# A nanobody against a Symbiobacterium flagellar protein

Target, a flagellar protein from Symbiobacterium: MSASALLREMIELTRLQVQRVIQRDHQGLLEGSRQQEALLKALQEAEIDGSPEKMRAIYEELEREKVKLQSLLEAESQRVDFLMRLLLGGPELNSVGYPSTVTKRAGGRMLNKKT

Starting nanobody, numbered sequentially along the chain: QVQLVESGGGLVQAGGSLRLSCAASGSNFSAYFMGWYRQAPGKQREVVATSLRATFAIYADSVKGRFTISRDNDKNTVDLQMNNLKPEDTADYYCRAERATSSYTLYDYWGQGTQVTVSS

Co-folded model of the target and the binder:
């Protein structure tokens, strides 16, 4: 199977994964993660086909879908974390200050401070 | 809209073979991810095999090397060839069609199932 065909399959699978996050279909998300891993392994051995312009367009479409999926997964993770803090936080419901989320850095100190 | 009808189920001796077929009616069959799922009595439904649109196949570990999924976009069919059947393959088998469009509309259809019984 050619690289372009595999990348187009990855785009469609990523769209399905977006819907599975929205529907909170955890079993479907696990299935899709296995499918993504299989596609990535196949892509490593695929023959590059098509023009550089064609390949760039496919890659850009895939990146847009991946960014959307990542944003939804991060939002779902933050929702669960917020709910757990409410359940564990007890009677300080009137407090507005949250503890800052400690971001562990793999390098420099202020790389994530962007506006 | 898609309607799915499975066929080919039945009783087979352990070590035998059986071929399931899923006929799809409706438009745009080639755009769907197709899959075979199964549910044994008292167990949750599980994925058996998935055929992505470009006939890329992904299998559950328990059936790798024994089962083969194939699709024919001209006939609007997806088949599951099951070889070296074992009693633990006994289940209701379901065909599924899934698609999410670029506008994020989800289409998700299931067949009514076909029973496979593998006797020892």

Every structure and binding outcome described here comes from computational prediction, and none has been measured.

## The binder's CDR1 and CDR2 against the target's helices

The first mutant is Phe33Leu + Thr50Ser, and its predicted classification is affinity-neutral. In the binder's CDR1, Phe33 lies against the target's Glu12, Leu13 and Leu16, whereas the smaller leucine reaches only Leu16. In CDR2, serine keeps the hydroxyl of Thr50 and its hydrogen bond to the target's Gln35. Preserving that bond and some hydrophobic contact seems to suffice. The starting design remains the current lead.

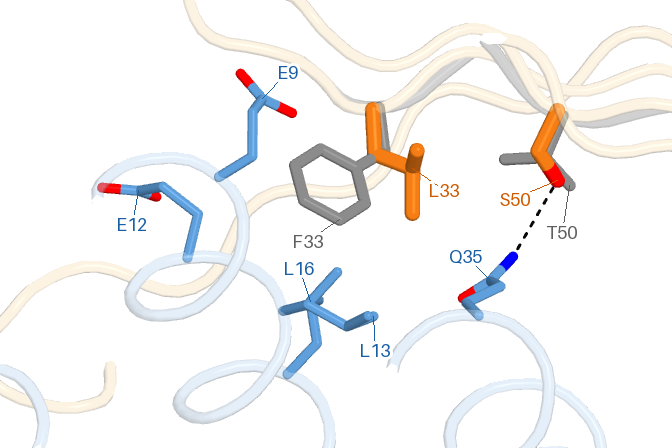
Phe33Leu + Thr50Ser near the target's Glu12, Leu13, Leu16 and Gln35, with old side chains in gray, new ones in orange and target residues in blue. Only one of the repeated predictions is pictured each time, with dashes for its possible hydrogen bonds; a bond that most other predictions lack is treated as absent in the text.

Within the binder, the Ala54Glu + Ala100Val change decreases predicted affinity for the target. Ala54 in CDR2 touches the target's Met1 and Glu9, and Ala100 in CDR3 touches its Arg15 and Leu16. The mutant cannot be placed reliably, so its contacts are unknown. A new carboxylate beside Glu9 could cause repulsion, but this pair does not separate the two replacements.

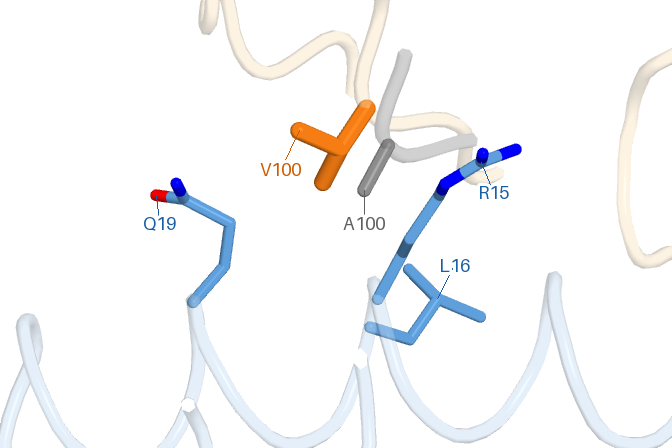
Ala100Val laid onto the earlier pose, beside the target's Arg15, Leu16 and Gln19.

Evaluated for its predicted effect on binding, Phe33Pro is unfavorable. The binder adopts a different pose, in which proline meets the target's Leu40 instead of Glu12, Leu13 and Leu16. Proline has little reach and no backbone NH, so it may both uncover the leucine patch and disturb the binder's local structure.

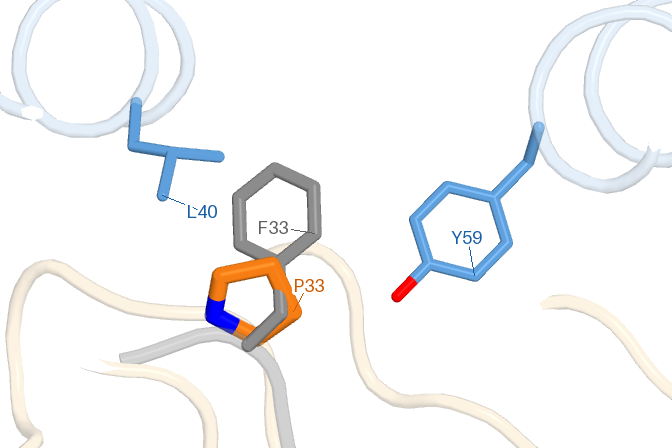
Phe33Pro with the old binder laid onto the new pose, showing the target's Leu40 and Tyr59.

The Ala54Met variant is predicted to bind more strongly than the current lead. Methionine keeps alanine's packing against the target's Met1 and Glu9 and extends to Ala5. Its long, flexible, nonpolar side chain probably covers the start of this helix better. That seems to outweigh losing both its backbone hydrogen bond to Glu9 and the contact between the binder's Phe56 and the target's Leu6. This mutant becomes the current lead.

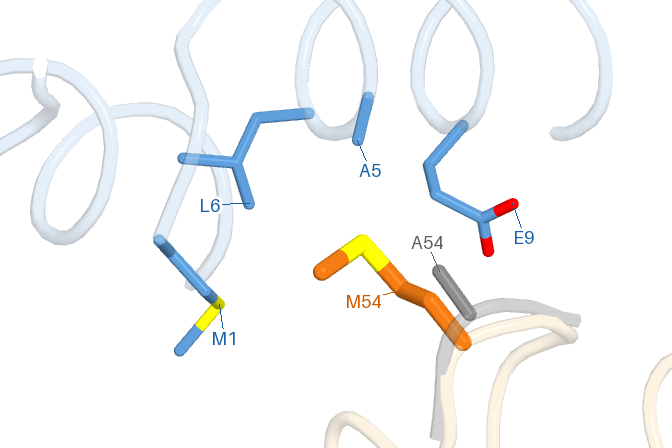
Ala54Met beside the target's Met1, Ala5, Leu6 and Glu9.

## CDR2 around the target's Glu9 and Leu39

For Arg53Gly, the predicted classification is strongly affinity-reducing. The binder's Arg53 makes a salt bridge and a backbone hydrogen bond with the target's Glu9, and lies against both Glu9 and Glu12. With glycine, no dependable pose emerges. Removing the side chain takes away a polar partner for this acidic patch and may also loosen the loop.

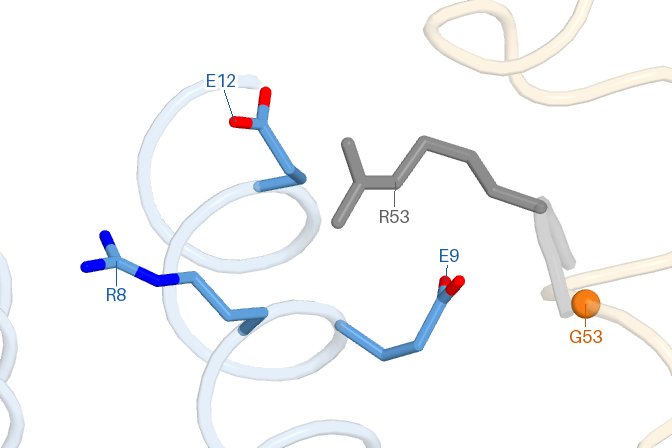
Arg53Gly near the target's Arg8, Glu9 and Glu12.

The Arg53Asn + Phe56Met change sharply decreases the binder's predicted affinity. Again, the model cannot settle on a complex. Asparagine is polar but may be too short to replace arginine along the target's Glu9 and Glu12. The same mutant removes the Phe56 ring from the target's Met1, Ala38, Leu39 and Ala42, so the loss cannot be assigned to either replacement.

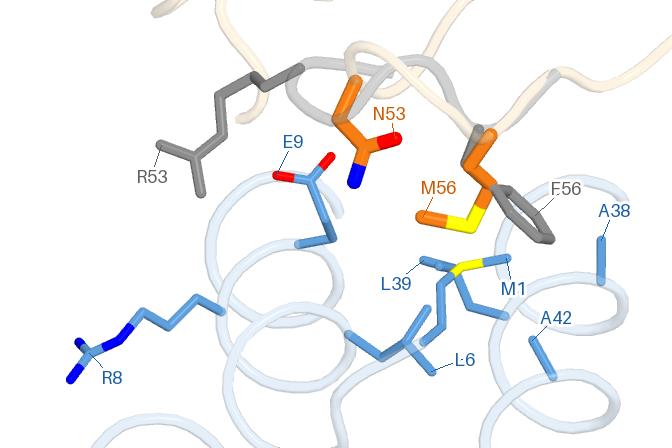
Arg53Asn + Phe56Met laid onto the earlier pose, near the target's Met1, Glu9, Ala38, Leu39 and Ala42.

For Phe56Ile, the computed call on binding is favorable. Of the four target residues that the ring touches, isoleucine retains only Met1. Elsewhere, the binder's Leu52 gains packing against the target's Glu9 and Gln35, and its Arg96 forms a salt bridge with the target's Asp25, while its Tyr37 loses contact with the target's Glu31. The smaller side chain may let the binder seat itself differently, so the benefit is probably indirect. The current lead now carries Ala54Met + Phe56Ile.

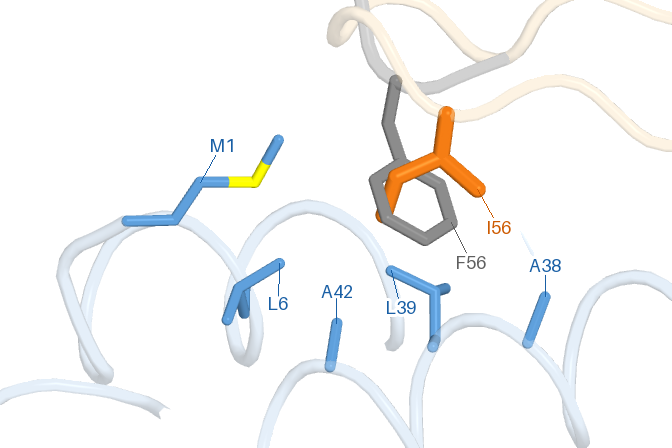
Phe56Ile near the target's Met1, Leu6, Ala38, Leu39 and Ala42.

The Arg53Tyr variant is expected to be a much weaker binder than the current lead. Tyrosine keeps the backbone hydrogen bond to the target's Glu9 and still lies against Glu9 and Glu12, but the salt bridge is gone. The binder's Tyr37 regains the target's Glu31, and its Met54 regains a backbone bond to Glu9, without rescuing the result. A rigid ring seems a poor substitute for a flexible chain that can bring a polar tip to the carboxylates.

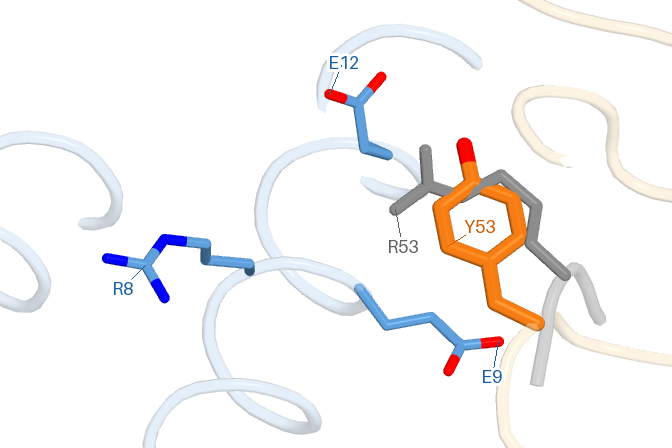
Arg53Tyr near the target's Arg8, Glu9 and Glu12.

Leu52Asp is classified in the predictions as strongly affinity-reducing. The binder's Leu52 sits among the target's Glu9, Gln35 and Leu39, and the mutant yields no trustworthy pose. Aspartate would give up nonpolar contact with Leu39 and bring a negative charge close to Glu9, both likely penalties.

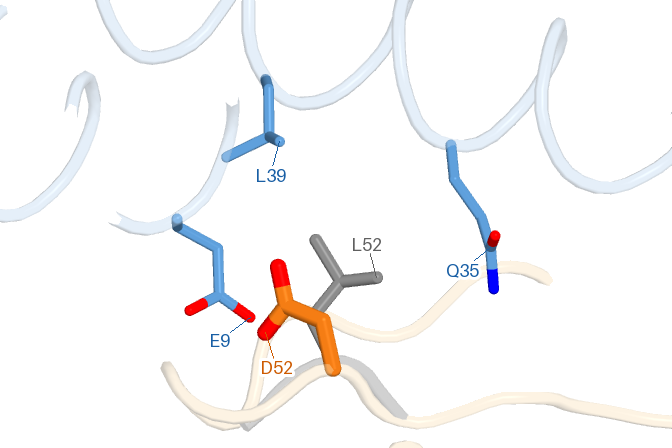
Leu52Asp laid onto the earlier pose, among the target's Glu9, Gln35 and Leu39.

## The target's Leu16 patch and its neighbors

The Phe33Ile + Thr105His change leaves predicted affinity essentially unaltered. Isoleucine only grazes the target surface around Leu13 and Leu16 that phenylalanine covers. In CDR3, Thr105 brushes the target's Gln19, while histidine finds no consistent partner. Other contacts shift: the binder's Arg53 moves its salt bridge from the target's Glu9 to Glu12, its Thr50 loses the bond to Gln35, and its Tyr37 regains Glu31. These exchanges may roughly cancel, and the current lead stays.

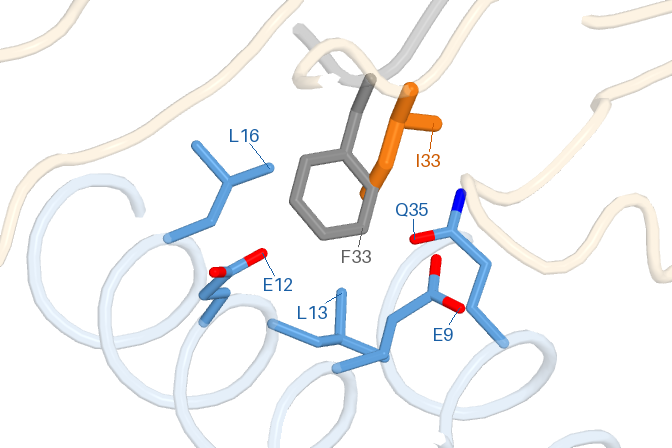
Phe33Ile near the target's Glu9, Glu12, Leu13, Leu16 and Gln35.

Ser102Arg is evaluated as neutral for predicted binding. This CDR3 serine makes only glancing contact with the target's Arg15. Arginine lies against Arg15 and forms a salt bridge with the target's Glu61, but also brings two positive charges together. Attraction and repulsion plausibly offset each other, and the replacement is not kept.

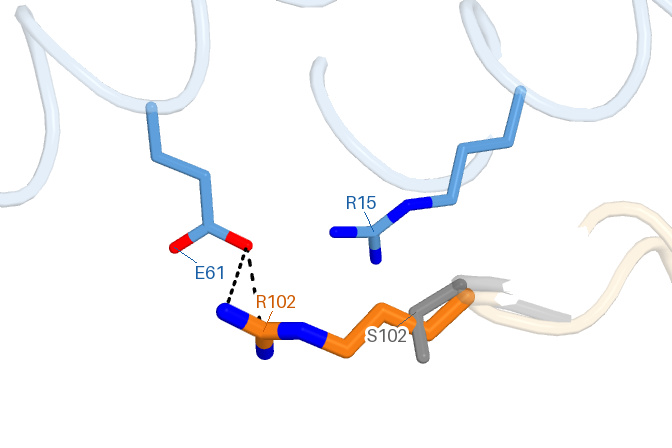
Ser102Arg beside the target's Arg15 and Glu61.

The Phe33Tyr + Ile58Arg variant is modelled as a weaker binder than the current lead. Tyrosine keeps the ring's packing and adds hydrogen bonds to the target's Glu9 and Leu13. The binder's Ile58 rests on the target's Arg34, Gln35 and Ala38; arginine loses Ala38 and gains a salt bridge with Glu31, but sits close to the like-charged Arg34. That repulsion, or the cost of stripping water from the new polar groups, could outweigh the added bonds. Neither replacement is tested alone.

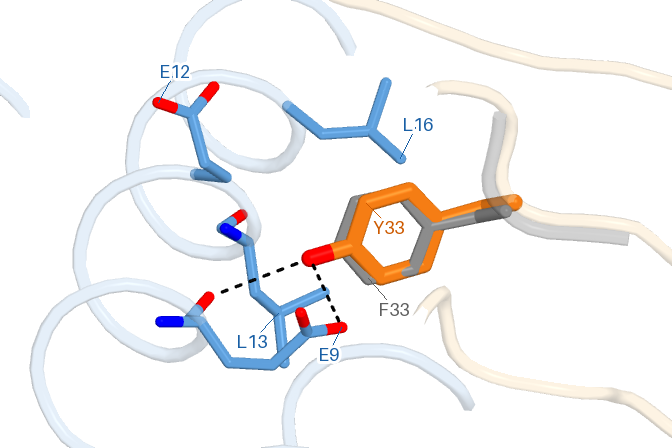
Phe33Tyr against the target's Glu9, Glu12, Leu13 and Leu16.

Ala100Val, now on its own, has a predicted classification of affinity-neutral. Valine keeps alanine's contacts with the target's Arg15 and Leu16 and adds Gln19, so there appears to be room for a little more nonpolar bulk, but no reward. It is not carried forward. This also points to Ala54Glu as the likelier cause of the earlier pair's loss, although the lead has changed since then.

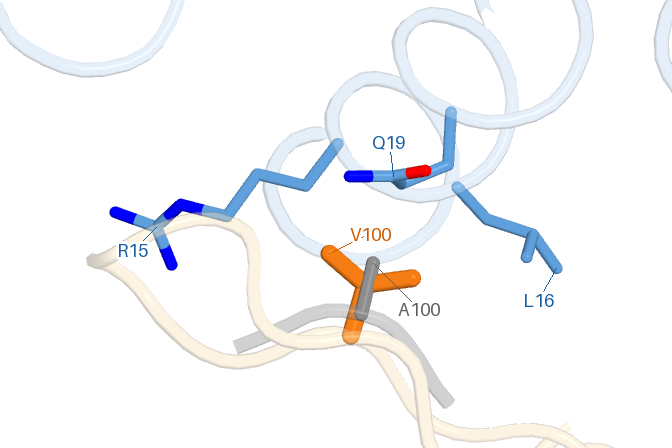
Ala100Val beside the target's Arg15, Leu16 and Gln19.

## CDR3 at the target's Gln19, and the CDR2 face

The Tyr104Lys change does not appreciably alter the binder's computed affinity. Tyr104 lies against the target's Val18, Glu65 and Lys68, hydrogen-bonds to Glu65, and makes a backbone hydrogen bond with Gln19. Lysine retains only the backbone bond. The ring's contacts therefore seem to contribute little overall, and the current lead is unchanged.

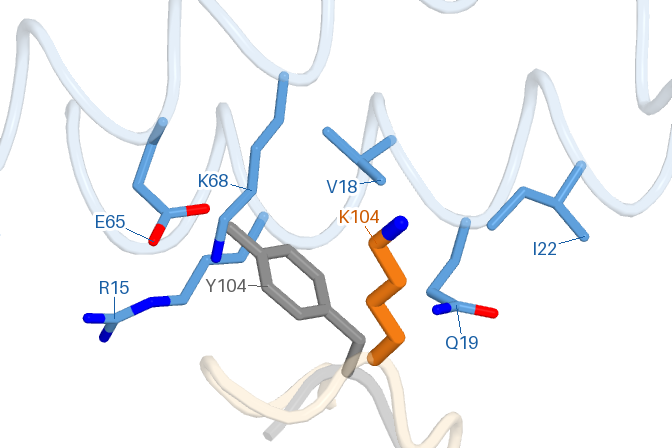
Tyr104Lys near the target's Val18, Gln19, Glu65 and Lys68.

For Arg53Lys + Tyr104Met, the predicted effect on binding is neutral. Lysine keeps the backbone bond and packing at the target's Glu9 and forms its salt bridge with Glu12 instead. Methionine keeps the contacts with the target's Val18, Gln19 and Lys68 but loses Glu65. Another long, basic side chain apparently serves at binder position 53, though neither replacement is adopted.

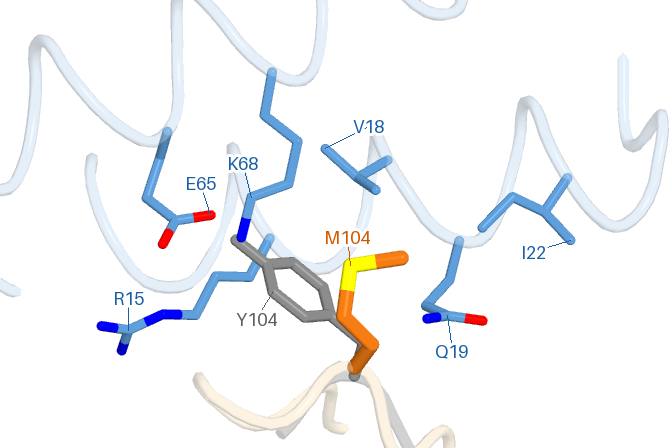
Tyr104Met near the target's Val18, Gln19, Glu65 and Lys68.

The Thr50Ile + Tyr104Trp variant is predicted to bind far more weakly than the current lead. Here the binder's Thr50 hydrogen-bonds to the target's Glu31 and Gln35, whereas isoleucine has no hydroxyl and only skims Gln35. Tryptophan loses the target's Glu65 but reaches Ile22 and Leu72, and the salt bridge from the binder's Arg96 to the target's Asp25 disappears. Since position 104 tolerates other replacements, the missing hydroxyl is the likelier cause, although the larger ring may also shift the binder.

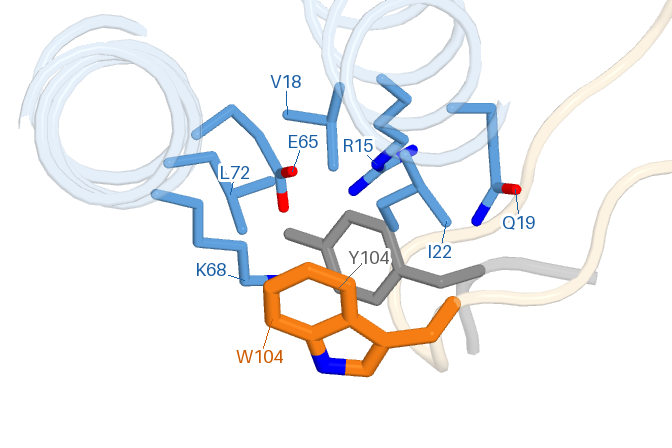
Tyr104Trp near the target's Val18, Gln19, Ile22, Lys68 and Leu72.

Arg53Gln + Ile58Leu receives a predicted classification of affinity-neutral. Glutamine keeps the backbone bond and packing at the target's Glu9 and hydrogen-bonds to Glu12. Leucine covers the target's Arg34, Gln35 and Ala38 just as isoleucine does. Positive charge thus seems dispensable at binder position 53, provided a flexible side chain can deliver a hydrogen-bond donor to the acidic patch. The current lead stays.

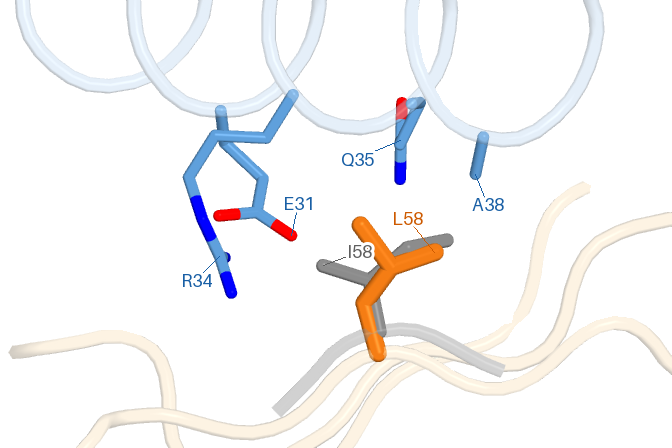
Ile58Leu near the target's Glu31, Arg34, Gln35 and Ala38.

Within the binder, the Thr55Gly + Tyr104Gly change increases predicted affinity for the target. Position 55 in CDR2 has no persistent target contact before or after. Gly104 gives up all of tyrosine's side-chain contacts but keeps the backbone bond to the target's Gln19, and the binder's Ser102 now settles against the target's Arg15. The contacts do not really explain the gain. Glycine may let either loop adopt a more comfortable shape, and both replacements enter the current lead together.

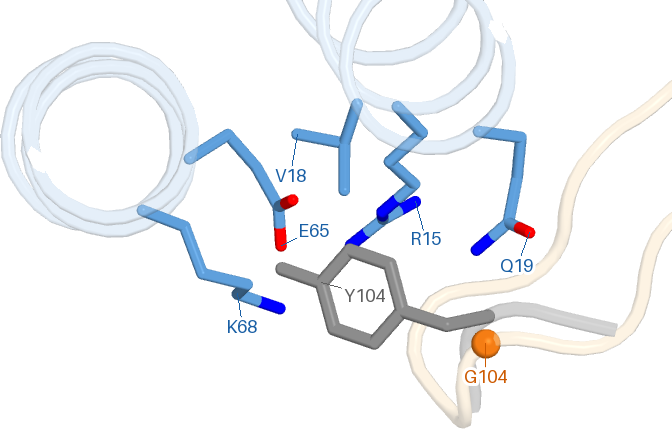
Tyr104Gly near the target's Arg15, Val18, Gln19, Glu65 and Lys68.

For Arg53Tyr + Ile58Gln, the computed call is strongly unfavorable. Tyrosine retains only the backbone bond to the target's Glu9. Glutamine touches the target's Arg34 but loses Gln35 and Ala38, and the binder's Thr50 lets go of the target's Glu31. Arg53Tyr alone already produces a large predicted loss, so this result says little about Ile58Gln.

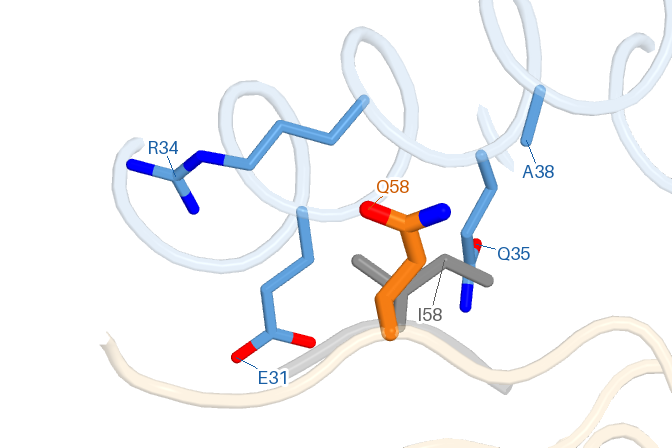
Ile58Gln near the target's Glu31, Arg34, Gln35 and Ala38.

## The whole interface

The best design overall carries Ala54Met + Thr55Gly + Phe56Ile + Tyr104Gly. It has a confidently modelled interface and is predicted to bind far better than the starting nanobody.

Its sequence is: QVQLVESGGGLVQAGGSLRLSCAASGSNFSAYFMGWYRQAPGKQREVVATSLRMGIAIYADSVKGRFTISRDNDKNTVDLQMNNLKPEDTADYYCRAERATSSGTLYDYWGQGTQVTVSS

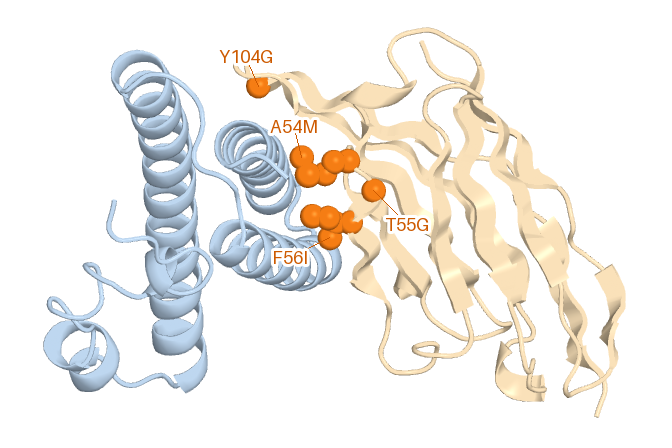
The final complex, with the target in pale blue, the binder in pale orange and the side chains that differ from the start as orange spheres.

The predictions place the most demanding part of the interface in CDR2, around the target's Glu9. They favor a hydrophobic leucine at binder position 52, against the target's Leu39, and a long, flexible hydrogen-bond donor at 53, facing Glu9 and Glu12. Arginine fills that role, and lysine and glutamine appear tolerated. They also favor methionine at 54, covering the target's Met1, Ala5 and Leu6, and isoleucine over phenylalanine at 56.

Around this core, the models support a small hydroxyl-bearing residue at binder position 50 for the target's Gln35 and Glu31, an aliphatic one at 58 near Ala38, and phenylalanine, leucine or isoleucine at 33 over Leu16. In CDR3, the binder's Glu98 pairs with the target's Arg20 and its Leu106 rests on Gln19 and Gln23, though neither is varied here. Alanine or valine suits position 100. Position 104 keeps its backbone bond to Gln19 with every residue tried, and glycine there is favored in combination with Gly55.

The predictions argue against aspartate at binder position 52, glycine or tyrosine at 53, and proline at 33. With less certainty, because they come from paired replacements, they also disfavor glutamate at 54, asparagine at 53, losing the hydroxyl at 50, and combining tyrosine at 33 with arginine at 58. Extra contacts alone do not reliably improve predicted binding to this target, particularly when they bring like charges together.